Antibody Fv variants against a Pectobacteriaceae DNA-binding response regulator

The target is a DNA-binding response regulator from Pectobacteriaceae, and the sequence used here may cover just one domain.

Target sequence: MHSEVPQNEIPTSGGPGLDSQVSDTEILGNIVEEIIQSGHSVSNKAIIAKLVHKIETEANAAFQEKYRSLLELVVYKTQDDFLI

The site is mostly helical. It takes in the stretch from Asp24 to Ile36, a loop from Gly39 to Ser43, the helical residues Asn44 and Ile47 just beyond it, and a further patch from Leu73 to Asp81.

The binder is an antibody Fv with a heavy chain (HC) and a light chain (LC).

Starting design: VH: QVQLVESGGGVVRPGRSLRLSCAASGFTFSSYDMNWVRQAPGKGLEWVAYISDDGSSKYYRDSVKGRFTISRDDSKNTLYLQMNSLRTEDTAVYYCARAAGGPNIRGYTLLILDVWGLGTTVTVSS VL: DIVMTQSPLSLSVTPGEPASISCRSSQSVQAFDGLNALDWYLQKPGHSPQLLIYLASRRASGVPDRFSGSGSGTEYTLKISRVEAEDVGVYYCMQSKQTPYTFGQGTKLEIK

A model of the two together, with the target as the first chain:
């Protein structure tokens, strides 16, 4: 699987870099864990709020863009329920 | 200190009613979805009912639909289970449980029961 | 209804030895966002259940790191790397992907 990381100039590599990618599922699981540990209930709204905060405070542009992609995914799934 | 304490259990005959209460303390009760889970003597755990944090969504296992009503009073930090038309099969210890996660407006959920009460015993026998 | 099937139903372990408990679901309990809606609870003798593992693999607060969870889709495992006397009790898996929420039958863990 080619990484979903933006890499239009990435050369073909013989060995995969297992540490180069953090899955969407792992990031979402970390967010759920953070919400629970802060003493709050988990909901799509709480996850969205966490992602917004991470986007606002993340200095690394690549991580910030990853959080934006996840936010769009979660928001689109919520909007699909409203539109149906 | 986060705590849930149930009350209102007892011994009743089939067809009668009981109301269980669950007093919550040490957390913002209105921010959490709540559940009832029961355990028949010598048996495993069985989910009974769910209520969302704002009270707008309620779900029940099929065997109690139409007989049991879950409700909450956030001003008293209290969860309730009204149990009507009780049957011998309803005999169990009843636990209230706080959900760290719960459904959004779509009814989809990650139900993580992170705090449990002490339990109250309901015995239905003739 | 999603049926949760645990094995074994009873387990007797020498202190310090590992233990492993399996939970199988009749259909996938993976939610739309890829999270595994599978949790583990421990009920110690005479006590209420307590959350042990959530989202298949994440330890609840205060749970020792000798407990670990894994799996996806329809098959999940709870492992205890070295069983201690305080681990005695009944272990339940539960799915929360859809109502009615359902538990496994329970696995009783005892010390030899």

Binder residues carry an HC or LC prefix and are numbered sequentially along each chain; residues without a prefix belong to the target. All structures and effects on binding described here are computed, not measured.

In the starting design, CDR-H3 makes backbone hydrogen bonds to the target loop, with HC Tyr32 alongside. The light chain lies against Leu28, Val32 and Ile36, and LC Arg58 pairs with Glu33. Each mutant is made from, and compared with, the working design, meaning the best one so far.

1. Under HC Gly102Trp and LC Phe32His, predicted binding to the target is worse. In the working design, HC Gly102 makes a backbone-to-backbone hydrogen bond with Val42, and LC Phe32 rests against Lys77. The mutant cannot be placed reliably on the target. A bulky indole may disturb the backbone pairing, but its effect cannot be separated from that of the histidine. Neither mutation is kept.

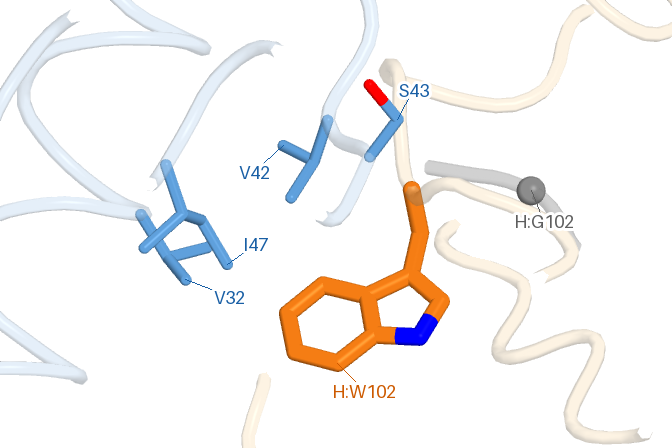
HC Gly102Trp laid onto the earlier pose near Val32, Val42, Ser43 and Ile47, with the old side chain gray, the new one orange and target residues blue. Dashes in these pictures mark polar contacts in a single prediction; the discussion ignores those that don't recur across predictions.

2. With LC Gly34His and LC Arg58Tyr, interaction with the target is expected to be disfavoured. LC Gly34 only grazes Thr25, whereas LC Arg58 hydrogen-bonds to Asn30 and the backbone of Glu26 and Gly29, and forms a salt bridge with Glu33. The mutant's position is uncertain, but tyrosine cannot supply that positive charge, which may account for part of the decline. Both mutations are dropped.

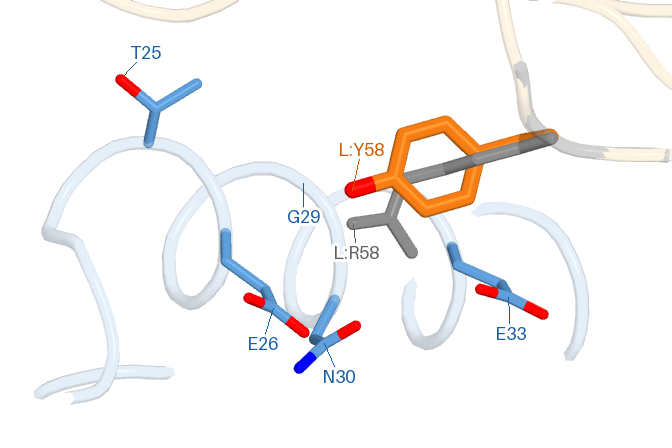
LC Arg58Tyr laid onto the earlier pose, with Glu26, Gly29, Asn30 and Glu33.

3. Introduce LC Leu55Asp and the result is a decline in predicted binding. This CDR-L2 leucine sits against Val32, and the mutant yields no dependable complex. A likely reason is that a carboxylate gives up water at a hydrophobic surface without finding a polar partner. The leucine stays.

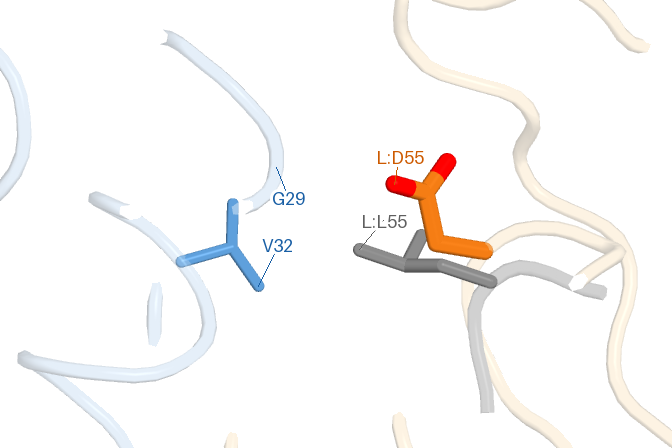
LC Leu55Asp beside Gly29 and Val32.

4. In the predictions, HC Ala99Gln with LC Gly34Asn appears to compromise binding. Both original residues are small and make only glancing contact, HC Ala99 with Ser41 and LC Gly34 with Thr25. Larger side chains might crowd or reshape their loops, but without a reliable structure the contacts offer no explanation. The working design is unchanged.

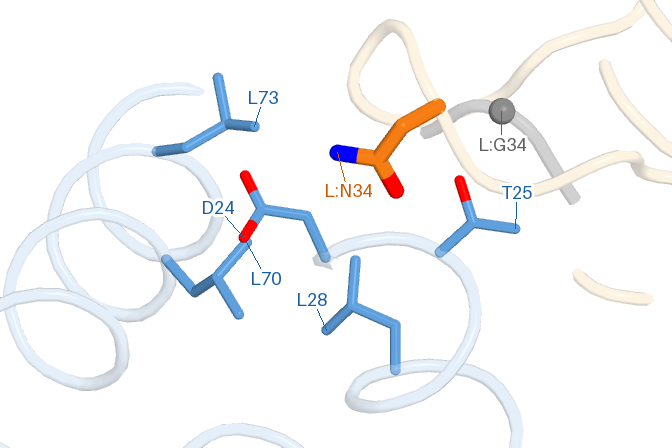
LC Gly34Asn with Asp24, Thr25, Leu28, Leu70 and Leu73.

5. The pair HC Ala99Asp and LC Tyr54Asn weakens predicted affinity for the target. HC Ala99 lies at the edge of Ser41, and the framework residue LC Tyr54 leans on Ile36. How the mutant sits is unresolved. Either the added charge or the loss of an aromatic ring against Ile36 could be responsible, and neither mutation is retained.

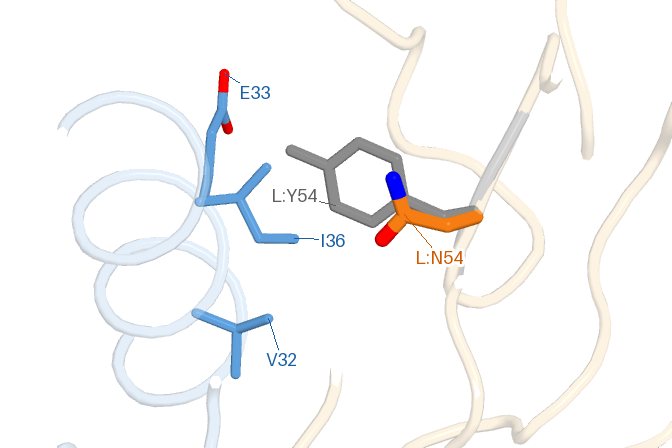
LC Tyr54Asn laid onto the earlier pose, with Val32, Glu33 and Ile36.

6. Under HC Pro103Leu, modelled binding is better. The proline has no consistent target contact, while leucine reaches from CDR-H3 to Asn44 and Ile47. Hydrogen bonds also appear from HC Tyr32 to the Ser41 backbone and from the LC Asp33 backbone to Thr25. Leucine probably helps by covering the nonpolar surface of Ile47, and perhaps by freeing the backbone from the proline ring. This mutant becomes the working design.

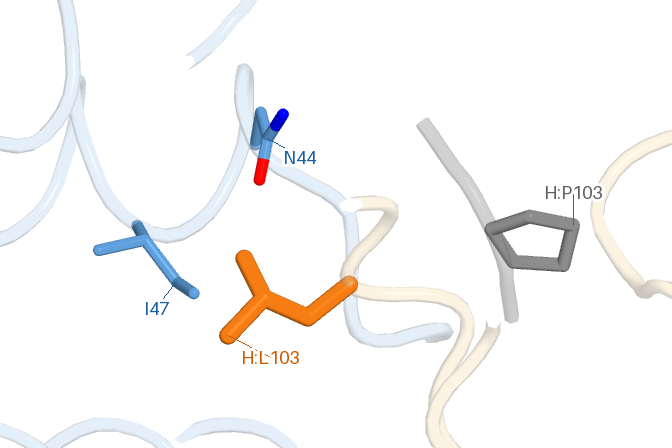
HC Pro103Leu with Asn44 and Ile47, the old binder laid onto the new pose.

7. With HC Tyr32Val and LC Arg58Asn, the interaction is predicted to be strongly disfavoured. HC Tyr32 hydrogen-bonds to the backbone of Gly39 and Ser41, while LC Arg58 engages Gly29, Asn30 and Glu33. No trustworthy arrangement emerges for the mutant. Valine lacks the hydroxyl and asparagine is short and neutral, so both regions may suffer. Neither mutation is kept.

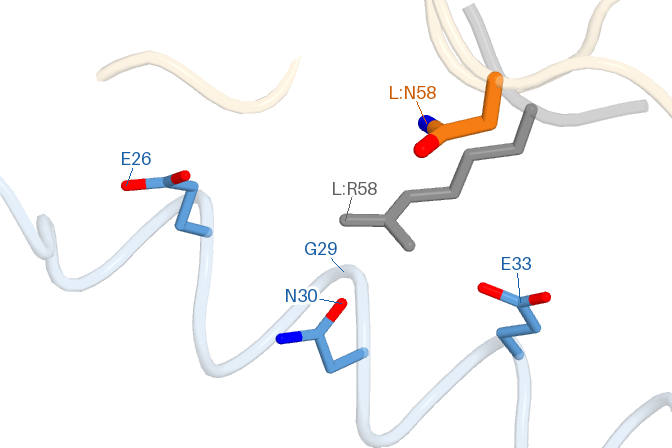
LC Arg58Asn with Glu26, Gly29, Asn30 and Glu33.

8. Introducing HC Gly102Asn and HC Arg106Gly gives an improvement in computed binding. HC Asn102 preserves the backbone pairing with Val42. HC Arg106 sits close to the similarly charged Lys77, whereas the glycine makes a backbone hydrogen bond to Asp81. Relief of that repulsion is a plausible contributor, although neither mutation is tested alone and LC Asp33 now approaches the like charge of Asp24. Both are carried forward.

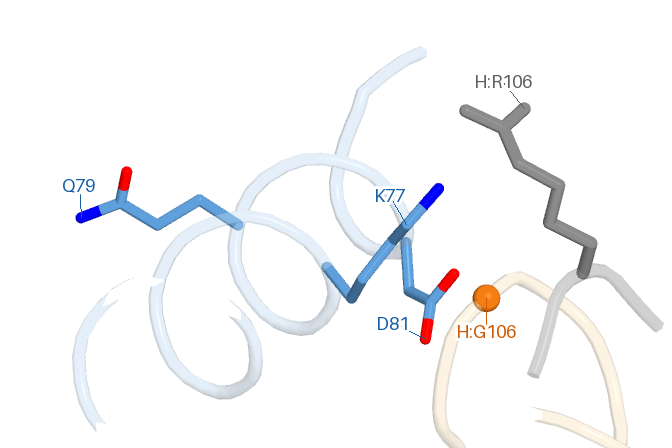
HC Arg106Gly with Lys77, Gln79 and Asp81.

9. As modelled, HC Leu103Gly with LC Gly34Thr appears to compromise binding severely. Glycine gives up the leucine's contact with Ile47, while LC Thr34 gains a backbone hydrogen bond to Thr25. The hydrogen bonds from HC Tyr32 to Ser41 and HC Asn104 to Asn44 disappear, and HC Ile105 leaves Lys77. This suggests that the leucine helps seat the loop, though the threonine may share the blame. Both are dropped.

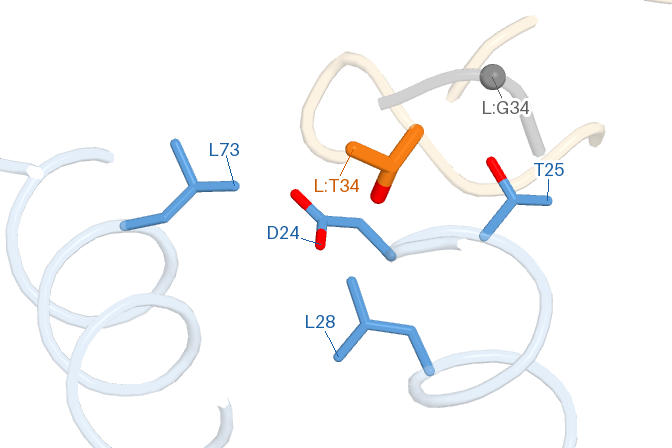
LC Gly34Thr with Asp24, Thr25, Leu28 and Leu73.

10. The combination of LC Leu55Tyr and LC Arg58Lys greatly weakens predicted affinity. Tyrosine still meets Val32. Lysine touches Gly29 and hydrogen-bonds to Asn30, but lacks arginine's salt bridge to Glu33 and its bond to the Gly29 backbone. HC Gly106 also loses its bond to Asp81. Positive charge alone seems insufficient, perhaps because only the broad guanidinium group can span these partners. The working design stands.

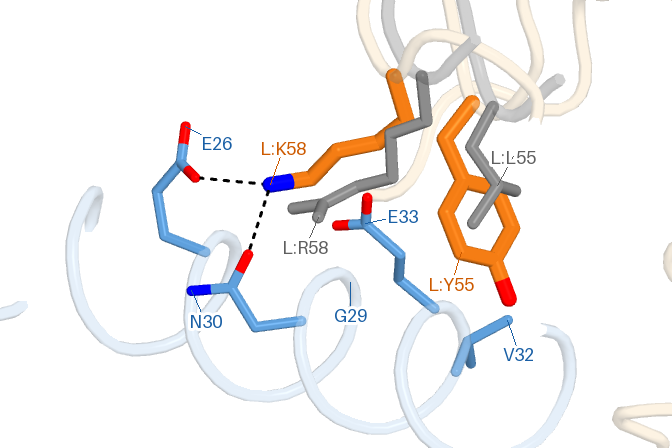
LC Arg58Lys and LC Leu55Tyr with Glu26, Gly29, Asn30, Val32 and Glu33.

11. Under HC Gly101Ser and LC Arg58Thr, predicted binding is far worse. HC Gly101 just brushes Ser41 and Val42, while LC Arg58 holds Gly29, Asn30 and Glu33. The mutant has no well-defined placement. A short, neutral threonine is unlikely to replace that network, and the serine's share is unknown. Neither is retained.

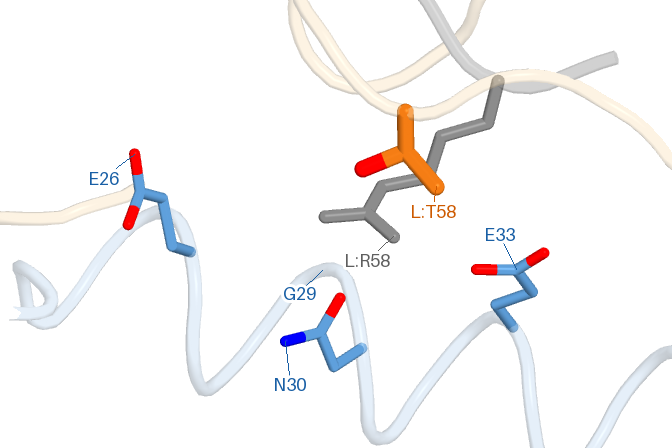
LC Arg58Thr with Glu26, Gly29, Asn30 and Glu33.

12. With HC Ile105Gln and LC Leu55Gln, the interaction is expected to be heavily disfavoured. HC Ile105 lies against Lys77 and LC Leu55 against Val32. In their place, HC Gln105 scarcely reaches Asp80 and LC Gln55 only skims Gly29 and Val32. The CDR-H3 backbone bonds to Asn44 and Asp81 go as well. Lost packing at either position could explain the result, and both mutations are dropped.

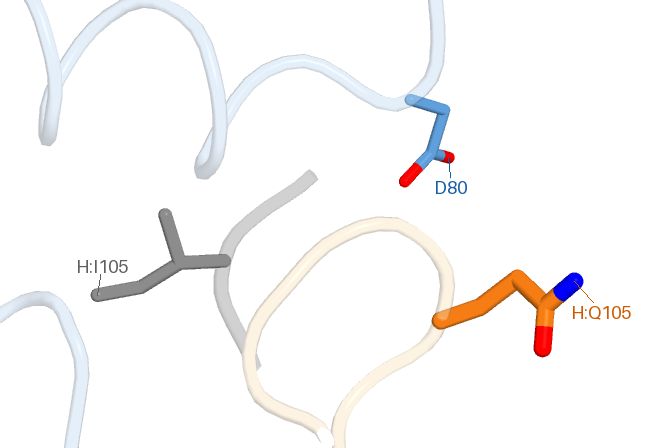
HC Ile105Gln with Asp80, the old binder laid onto the new pose.

13. Introduce HC Tyr32Ser and LC Tyr54Phe, and modelled binding declines. Serine loses the tyrosine's hydrogen bond and close packing with Ser41, whereas phenylalanine keeps the ring contacts with Glu33 and Ile36. Elsewhere, LC Arg58 gains packing against Glu33 and HC Gly106 loses its bond to Asp81. The contacts do not settle which mutation is costly, and neither is kept.

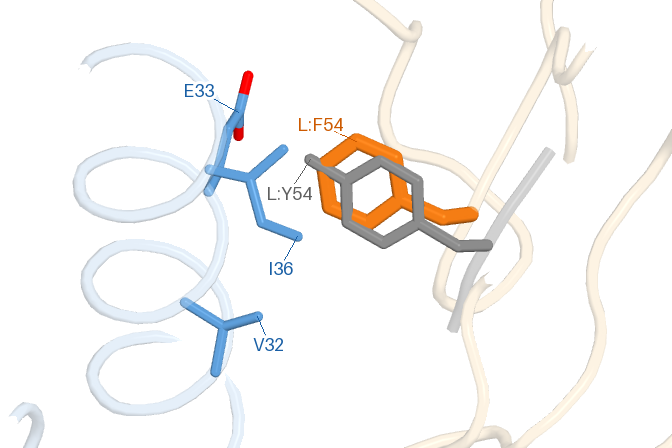
LC Tyr54Phe with Val32, Glu33 and Ile36.

14. In the predictions, LC Leu55Trp with LC Arg58Lys appears to compromise binding. Tryptophan spreads beyond Val32 to Thr25, Leu28 and Gly29, but lysine again misses the Glu33 salt bridge. HC Leu103 also comes away from Ile47, HC Gly106 from Asp81 and LC Phe32 from Lys77. The larger ring's extra contacts apparently do not offset these losses. The working design is unchanged.

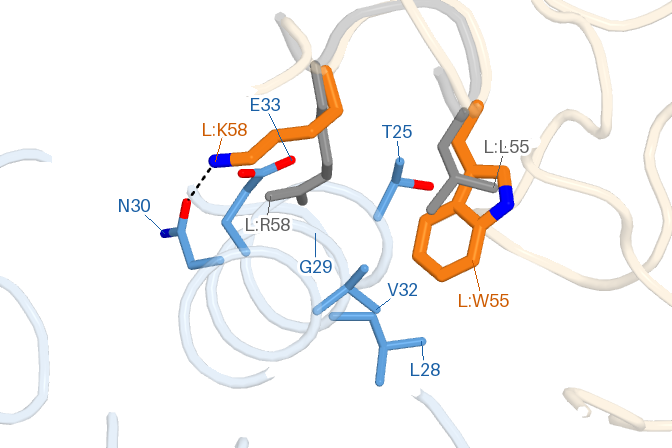
LC Arg58Lys and LC Leu55Trp with Thr25, Leu28, Gly29, Asn30, Val32 and Glu33, the old binder laid onto the new pose.

15. The pair HC Tyr32Thr and LC Phe32Asp leaves predicted affinity about as it is. Threonine keeps only a faint contact with Ser41. Aspartate trades the phenylalanine's packing against Leu28, Leu73 and Lys77 for a marginal contact with Gln21. HC Ile105 shifts from Lys77 to Leu28 and may partly compensate, but the contacts do not fully explain why losing both rings costs so little. The mutant is not adopted.

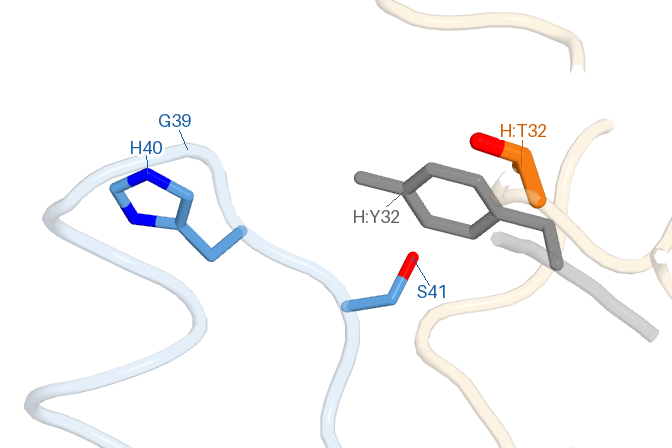
HC Tyr32Thr with Gly39, His40 and Ser41.

16. Under HC Ala100Arg, computed binding is much worse. Arginine keeps the alanine's contact with Ile36 and backbone pairing with Val42, and adds hydrogen bonds, including to the backbone of Ile36 and His40. Meanwhile HC Tyr32 loses its bond to Ser41 and LC Leu35 leaves Thr25. The contacts alone do not explain so large a drop; one possibility is that a long, charged side chain is costly to accommodate here. The alanine stays.

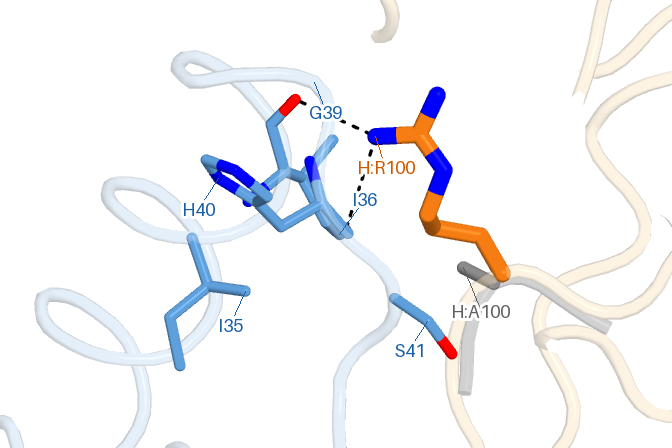
HC Ala100Arg with Ile35, Ile36, Gly39, His40 and Ser41.

17. With HC Asn104Gln and HC Ile105Asp, the interaction is predicted to be favoured. Glutamine retains the backbone hydrogen bond to Asn44 and extends to Asp81. Aspartate stays against Lys77 and adds a salt bridge to it. Either gain may outweigh the loss of the HC Tyr32 bond to Ser41 and the LC Phe32 contact with Leu73. Both mutations enter the working design.

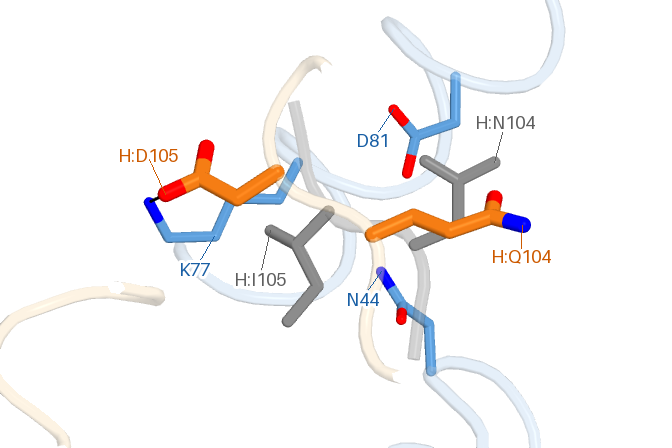
HC Ile105Asp and HC Asn104Gln with Asn44, Lys77 and Asp81.

18. Introducing HC Asp105Ile and LC Asp33Ala brings an improvement in predicted binding. The restored isoleucine gives up the salt bridge and lies against both Val74 and Lys77. LC Ala33 loses the aspartate's contact with Leu73 but keeps the backbone bond to Thr25. HC Tyr32 regains its bond to Ser41, HC Asn102 meets Ser43, and HC Leu103 pairs with the Val42 backbone. A closer fit along the target loop may explain the gain, though neither mutation can be credited alone. Both are kept.

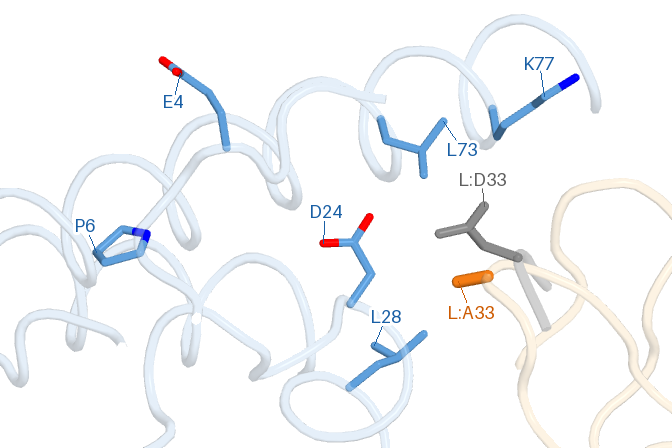
LC Asp33Ala with Asp24, Leu28, Leu73 and Lys77.

Mutant 18 is the best design overall, with a confidently modelled interface and far better predicted binding than the start. It carries HC Gly102Asn, HC Pro103Leu, HC Asn104Gln, HC Arg106Gly and LC Asp33Ala.

Final design: VH: QVQLVESGGGVVRPGRSLRLSCAASGFTFSSYDMNWVRQAPGKGLEWVAYISDDGSSKYYRDSVKGRFTISRDDSKNTLYLQMNSLRTEDTAVYYCARAAGNLQIGGYTLLILDVWGLGTTVTVSS VL: DIVMTQSPLSLSVTPGEPASISCRSSQSVQAFAGLNALDWYLQKPGHSPQLLIYLASRRASGVPDRFSGSGSGTEYTLKISRVEAEDVGVYYCMQSKQTPYTFGQGTKLEIK

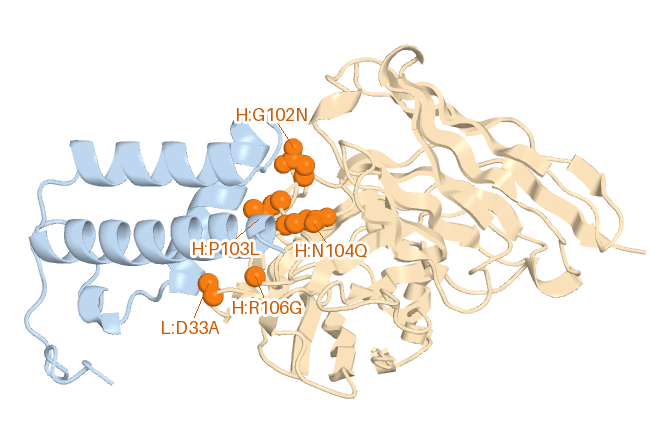
The whole final complex, with the target pale blue, the binder pale orange and side chains that differ from the start as orange spheres.

Against this target, the predictions favour a CDR-H3 whose backbone hydrogen-bonds to Val42, Asn44 and Asp81. The clearest preferences, each backed by a single mutation, are a small HC Ala100 beside Ile36 and a hydrophobic HC Leu103 against Ile47. HC Asn102, HC Gln104, HC Gly106 and LC Ala33 belong to the best combination, but their individual contributions are unresolved. Next to Lys77, HC position 105 accepts isoleucine or aspartate, so a salt bridge there seems optional.

On the light chain, the predictions favour LC Arg58 spanning Asn30, Glu33 and the nearby helix backbone, a medium-sized aliphatic LC Leu55 on Val32, and LC Tyr54 on Ile36. Every mutant that replaces the arginine fares worse, even with lysine, although each also carries another mutation. The rings of HC Tyr32 and LC Phe32 touch the target but appear replaceable in at least one combination.

The predictions argue against aspartate facing Val32, arginine at HC position 100 and, less certainly, positive charge near Lys77. Tryptophan at HC position 102, glutamine or aromatics at LC position 55, and larger residues in place of HC Ala99, HC Gly101 or LC Gly34 occur only in poorer double mutants and warrant caution. Extra contacts at one position do not ensure better predicted binding, so each mutation is best judged across the whole interface.